The target was a glycosyltransferase family 2 protein from Enterobacterales, possibly just one domain of it.

Target sequence: MDELKYPLVSIIMPAYNSQYTIKDTIQSVLKQTYPNWELLITDDLSSDSTPKIIKKFAAQDPRIKLYSNPLNSGASVSRNNSLKNANGEFIA

Starting antibody Fv, with heavy and light chains each numbered sequentially: VH: EVKLQESGPGLVAPSQSLSITCTVSGFSLTKYAVNWVRQPPGKGLEWLGMISSEGDTYYNSALKSRLSISKDNSKSQVFLKMNSLQTDDTARYYCARIARSSPPIGMLYWGQGTSVTVSS VL: DIELTQSPASLAVSLGQRATISCRASKSLPFTPNTLVFWYQQKPGQPPKLLIYLASFQASGVPDRFWGSGSGTDFTLNIHPVEEEDAATYYCQHQLGHIITFGAGTKLEIK

Every structure and binding change here was predicted by computer, and none was measured in the lab.

## Mutant 1: light 33

The light proline 33 to glycine mutant paralleled the parent sequence in predicted binding. Pro33, in CDR-L1, had rested against target Lys31 and Thr33, whereas glycine only grazed target Leu30. Light Phe31 and Asn34 also gave up some contacts, while light Tyr53 reached target Tyr6. The proline ring seemed dispensable, and the parent stayed.

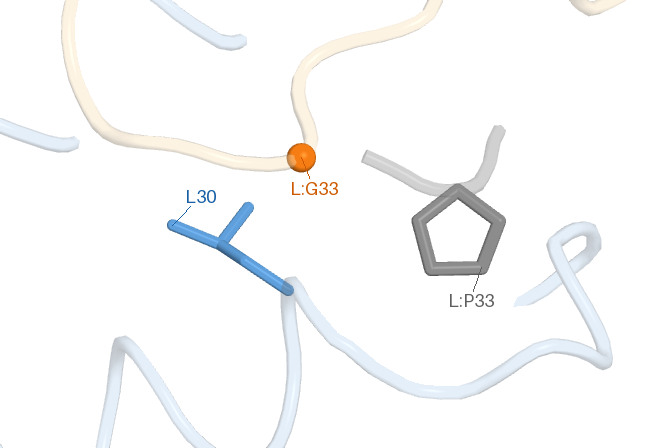
Light proline 33 to glycine near target Leu30, with the old binder overlaid on the new pose, the old side chain gray, the new one orange and target residues blue. The close-ups each come from a single predicted structure, whose polar contacts are dashed; the text goes by what most predictions agree on, which may be fewer bonds.

## Mutant 2: light 36

Basically, light leucine 36 to glutamate pushed predicted binding sharply downward. Leu36, in CDR-L1, had lain against target Asp61 and Arg63. The mutant could not be placed reliably, so we had no new contacts to read. Plausibly, burying a negative charge beside Asp61 cost more than Arg63 could repay.

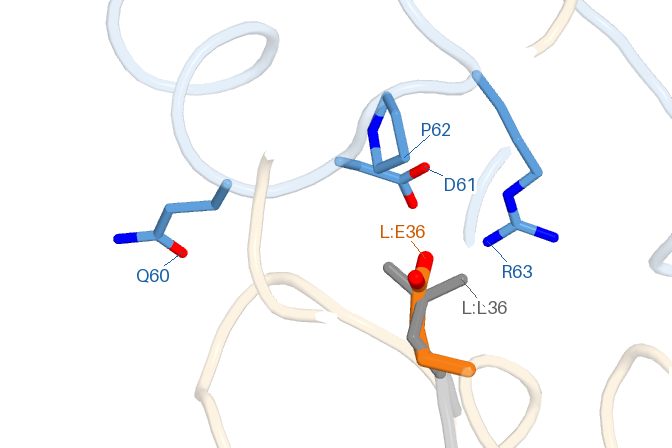
Light leucine 36 to glutamate, with target Gln60, Asp61, Pro62 and Arg63.

## Mutant 3: light 32

Put simply, light threonine 32 to serine left the binder predicted to stick much as before. This CDR-L1 threonine had only brushed target Leu30 and Lys31, and serine still brushed Leu30. The deleted methyl group apparently did little in this pose, and the mutation was not kept.

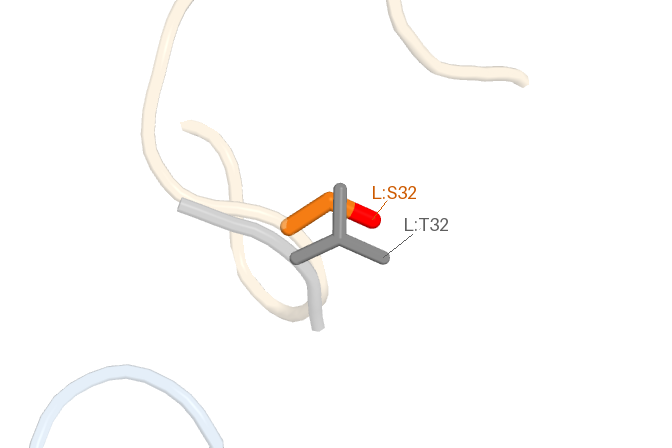
Light threonine 32 to serine, with no target residue near enough to draw.

## Mutant 4: light 29

Carrying light leucine 29 to serine, the binder was expected to bind like the parent sequence. Leu29, in CDR-L1, had no consistent contact, and the serine hydroxyl found a hydrogen bond to target Gln60. Light Leu54 gained packing, but light Phe31 and Pro33 lost some. These changes may have cancelled out, and leucine stayed.

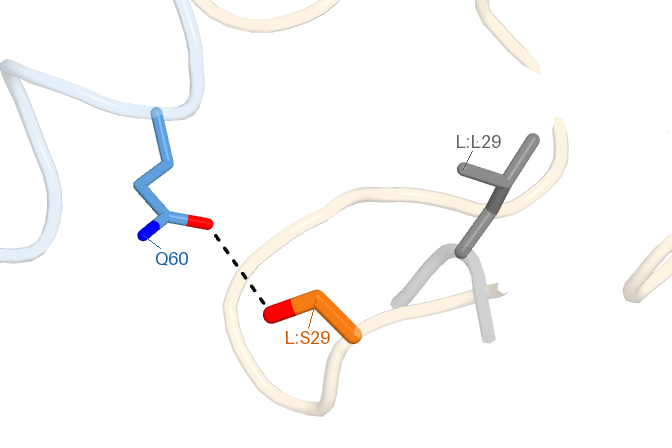
Light leucine 29 to serine, with target Gln60.

## Mutant 5: heavy 109

Next came the binder carrying heavy tyrosine 109 to asparagine, which underperformed the parent sequence in modelled binding. Tyr109, in CDR-H3, had just skimmed target Glu3, and asparagine made no lasting contact. Elsewhere, hydrogen bonds disappeared from heavy Arg100 to the target Tyr6 backbone and from light Tyr53 to target Asn36. The ring may therefore have supported other residues that did the touching.

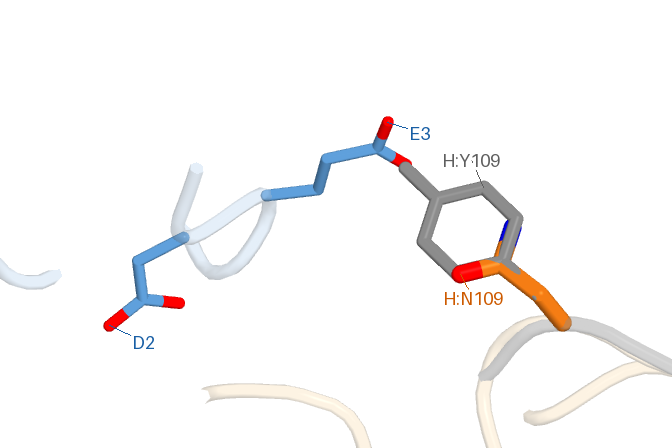
Heavy tyrosine 109 to asparagine, with target Asp2 and Glu3.

## Mutant 6: heavy 101

In the heavy serine 101 to aspartate mutant, predicted recognition of the target was poorer than in the parent sequence. Both residues, in CDR-H3, made only glancing contact with target Asn87, and light Asn34 lost its hydrogen bond to the target Thr33 backbone. These contacts did not readily explain the drop, though a charge without a partner could have been costly.

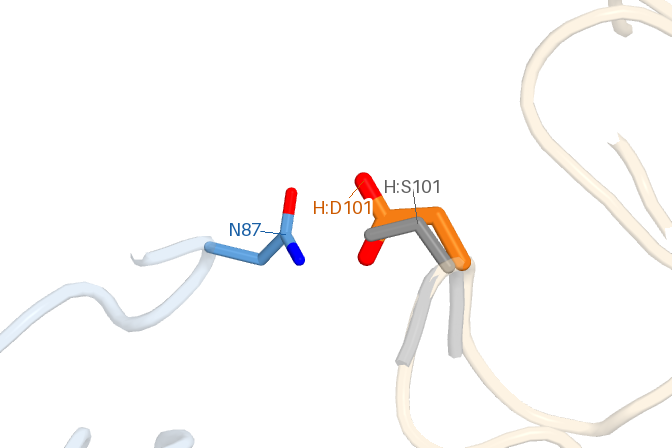
Heavy serine 101 to aspartate, with target Asn87.

## Mutant 7: light 97

The light glycine 97 to tyrosine mutant fell short of the parent sequence in predicted binding. Gly97, in CDR-L3, had formed a backbone-to-backbone hydrogen bond with target Gln60. Tyrosine preserved it, added side-chain hydrogen bonding to Gln60, and packed against target Ala59 and Gln60, while light Asn34 lost its bond to target Thr33.

So a richer set of local contacts did not help. Glycine allows close approaches and backbone angles that other residues resist, and the loop may have depended on that.

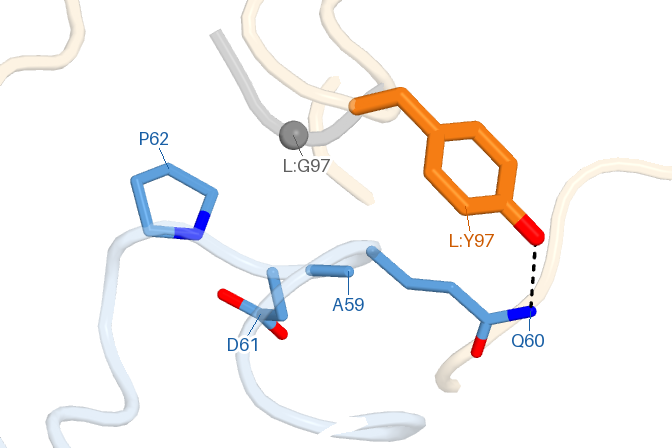
Light glycine 97 to tyrosine, with target Ala59, Gln60, Asp61 and Pro62.

## Mutant 8: light 97

Light glycine 97 to glutamate drove computed binding far downward. Where glycine had bonded to the target Gln60 backbone, the mutant gave no trustworthy pose. Glutamate may have combined the cost of replacing glycine with repulsion from nearby target Asp61.

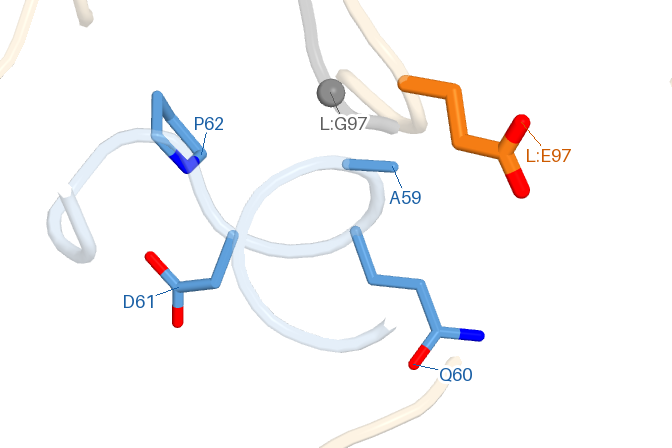
Light glycine 97 to glutamate, with target Ala59, Gln60, Asp61 and Pro62.

## Mutant 9: heavy 103

Put simply, heavy proline 103 to glutamine made the binder stick less tightly in the prediction. Pro103, in CDR-H3, had leaned on target Arg63. Glutamine did too, adding hydrogen bonds to target Asn36 and the Trp37 backbone, and its loop neighbours also gained contacts.

Across the interface, however, light Pro33 left target Thr33, and light Asn34 lost its bonds to the backbone of target Thr33 and Tyr34. Accommodating the polar amide may have helped one loop at another's expense.

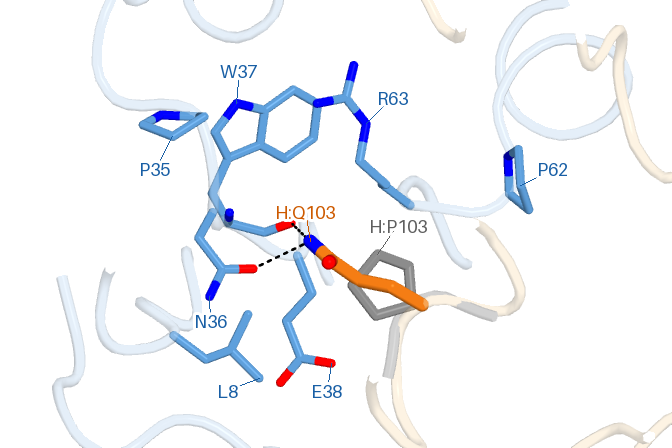
Heavy proline 103 to glutamine, with target residues including Asn36, Trp37 and Arg63.

## Mutant 10: light 96

With light leucine 96 to tyrosine, the binder was predicted to bind about as well as the parent sequence. Either side chain at this CDR-L3 position sat against target Gln60. There seemed to be room for a ring but no reward for it, so leucine remained.

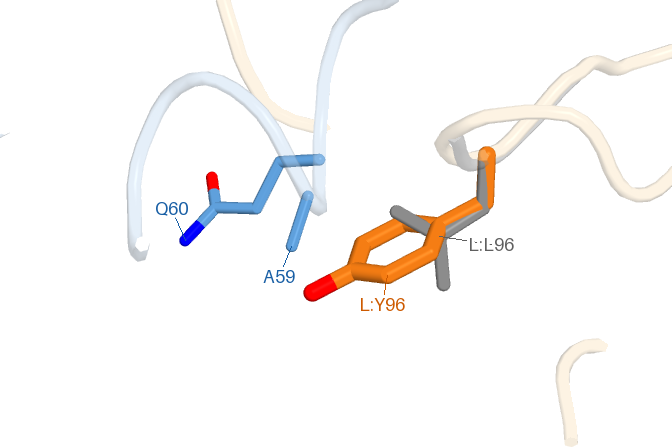
Light leucine 96 to tyrosine, with target Ala59 and Gln60.

## Mutant 11: light 97

Here we had light glycine 97 to proline, which trailed the parent sequence in predicted binding. Proline packed along target Ala59 through Pro62, but the backbone hydrogen bond to Gln60 vanished, and light His98 left target Pro62. Proline has no backbone NH and restricts the loop's shape. Since tyrosine had kept the bond and still fared worse, losing glycine's smallness or flexibility was the likelier shared cause.

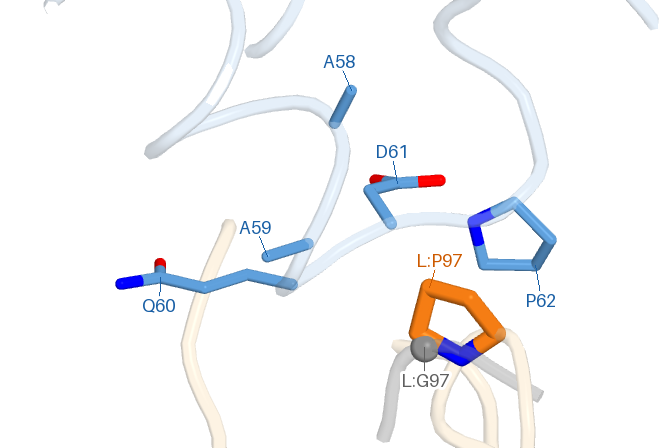
Light glycine 97 to proline, with target Ala58 through Pro62.

## Mutant 12: heavy 100

In the heavy arginine 100 to glutamine mutant, predicted recognition improved over the parent sequence. Arg100, in CDR-H3, had bonded to the backbone of target Leu4 and Tyr6 and packed against Leu4 and Pro7. Glutamine retained the Leu4 packing and hydrogen-bonded to target Asn36, which light Tyr53 released. Light Asn34 and His98 also lost contacts.

Arginine had formed no salt bridge, so a neutral amide may have been cheaper to bury here. This mutant became the parent sequence.

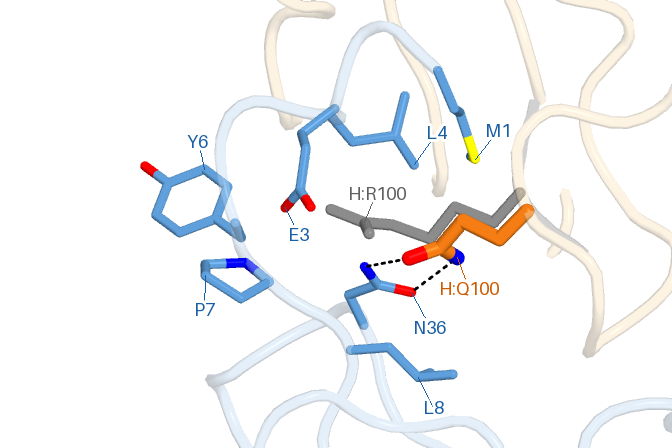
Heavy arginine 100 to glutamine, with target residues including Leu4, Tyr6, Pro7 and Asn36.

## Mutant 13: light 30

The light proline 30 to glutamate mutant matched the new parent sequence in modelled binding. Pro30, in CDR-L1, had grazed target Gln60, while glutamate formed a salt bridge with target Lys23. Light Phe31 shifted from target Leu30 toward Lys56 and Phe57. Exposed salt bridges often gain little because water competes for both charges, which might have applied here. Proline stayed.

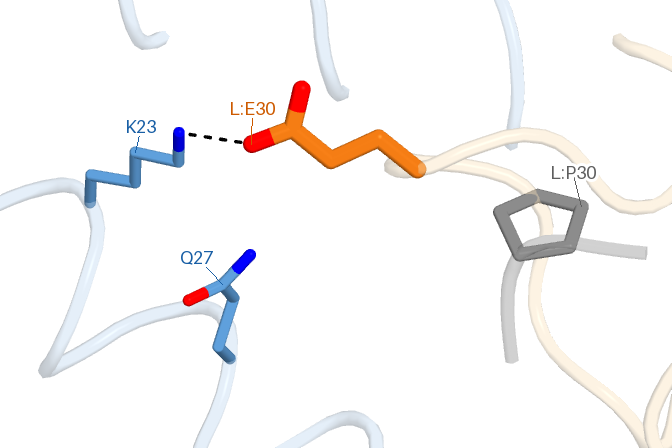
Light proline 30 to glutamate, with target Lys23 and Gln27 and the old binder overlaid on the new pose.

## Mutant 14: light 57

Basically, light phenylalanine 57 to leucine pushed predicted binding upward. Both side chains, in CDR-L2, nestled against target Tyr6 and Pro35. Neighbouring light Leu54 gained packing on target Asn36, while light Asn34 lost a backbone hydrogen bond to target Arg63. The smaller hydrophobic residue may have let the loop settle more snugly. It joined heavy Gln100 in the parent sequence.

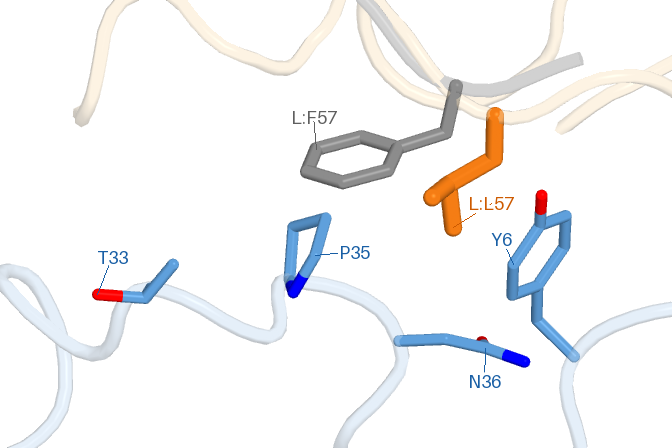
Light phenylalanine 57 to leucine, with target Tyr6, Thr33, Pro35 and Asn36.

## Mutant 15: heavy 100

Heavy glutamine 100 to asparagine loosened the binder's predicted grip. Glutamine had packed against target Asp2 and Leu4 and bonded to Asn36. Asparagine offered the same amide on a chain one carbon shorter, and merely brushed those residues and target Leu8. Reach apparently mattered along with chemistry, so glutamine stayed.

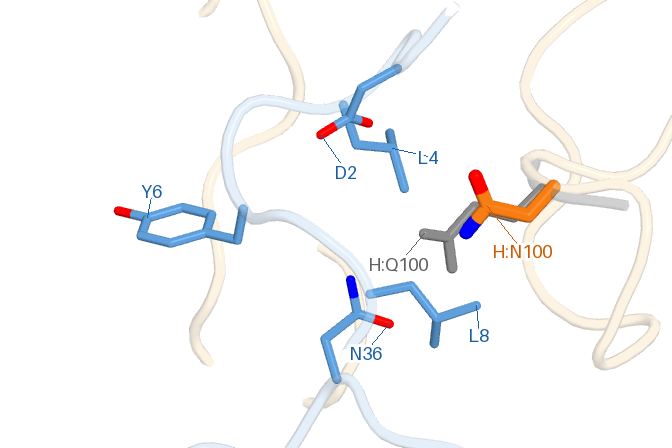
Heavy glutamine 100 to asparagine, with target Asp2, Leu4, Tyr6, Leu8 and Asn36.

## Mutant 16: heavy 103

Carrying heavy proline 103 to leucine, the binder was expected to bind like the parent sequence. Leucine reproduced proline's packing against target Leu8 and Arg63, while heavy Ser102 traded a hydrogen bond to target Glu38 for a backbone bond to target Lys65. Alongside the glutamine result, on an earlier parent, this suggested that nonpolar character mattered more than the ring. Proline was retained.

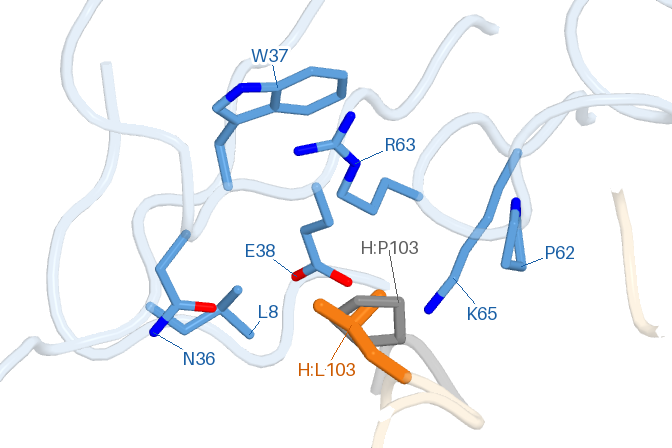
Heavy proline 103 to leucine, with target residues including Leu8, Glu38, Arg63 and Lys65.

## Mutant 17: light 97

We then had light glycine 97 to threonine, which greatly underperformed the parent sequence in predicted binding. Threonine kept the backbone bond to target Gln60 and packed against it. Light Pro33 gained target Lys31, and light Leu36 lost target Asp61. Those small shifts hardly accounted for so large a fall, but a branched side chain could have strained a loop suited to glycine.

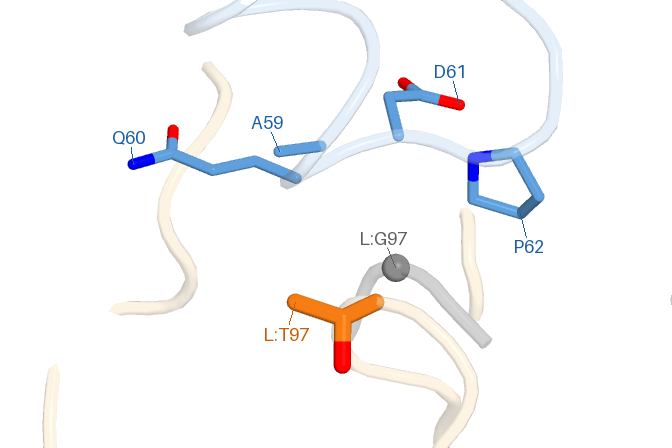
Light glycine 97 to threonine, with target Ala59, Gln60, Asp61 and Pro62.

## Mutant 18: light 33

In the light proline 33 to aspartate mutant, predicted recognition was better than in the parent sequence. By now, proline only skimmed target Leu30, Asp61 and Arg63. Aspartate packed against Leu30 and formed a salt bridge with Arg63, despite lying near the like-charged Asp61. Light Thr32 gained packing and a hydrogen bond with Asp61, while light Leu36 left Arg63 and light Ser60 left target Leu4.

Glycine had been neutral here on the starting sequence, so the gain probably came from adding the carboxylate more than from removing proline. The mutation was kept.

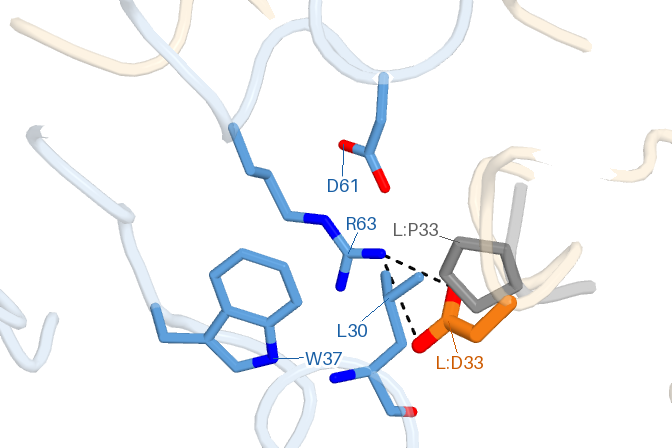
Light proline 33 to aspartate, with target Leu30, Trp37, Asp61 and Arg63.

## What the predictions favored

The best design combined heavy arginine 100 to glutamine, light phenylalanine 57 to leucine and light proline 33 to aspartate. It had a confidently modelled interface and was predicted to bind far better than the start.

Final sequence: VH: EVKLQESGPGLVAPSQSLSITCTVSGFSLTKYAVNWVRQPPGKGLEWLGMISSEGDTYYNSALKSRLSISKDNSKSQVFLKMNSLQTDDTARYYCARIAQSSPPIGMLYWGQGTSVTVSS VL: DIELTQSPASLAVSLGQRATISCRASKSLPFTDNTLVFWYQQKPGQPPKLLIYLASLQASGVPDRFWGSGSGTDFTLNIHPVEEEDAATYYCQHQLGHIITFGAGTKLEIK

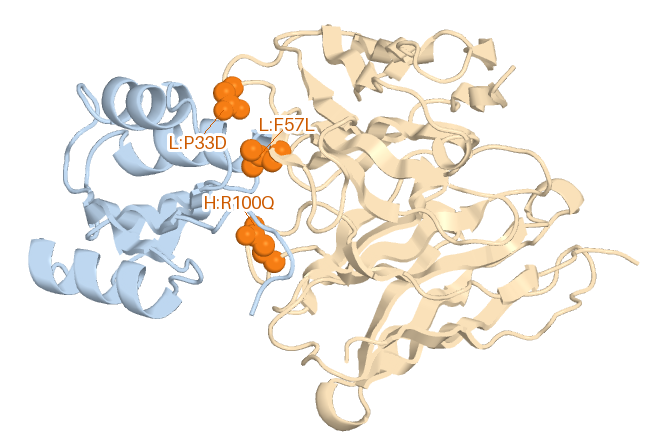
The final complex, with the target pale blue, the binder pale orange and the mutated side chains as orange spheres.

Around target Leu4, Tyr6, Pro35 and Asn36, the predictions favored a neutral amide long enough to reach Asn36 at heavy 100 and a compact hydrophobic residue at light 57. They also favored keeping heavy Tyr109, beside target Glu3.

Along target Gln60 to Arg63, they favored glycine at light 97 for the close backbone contact, leucine at light 36, a nonpolar residue at heavy 103 and aspartate at light 33 to pair with Arg63. Light 29, 30, 32 and 96 tolerated the mutations tried, without benefit.

The predictions argued against every replacement tried for light Gly97, against acidic residues at light 36 and heavy 101, and against glutamine at heavy 103 or asparagine at heavy 100 and 109. Negative charge suited this surface only in the particular spot where it paired with Arg63, and extra hydrogen bonds alone were no guarantee of better predicted binding.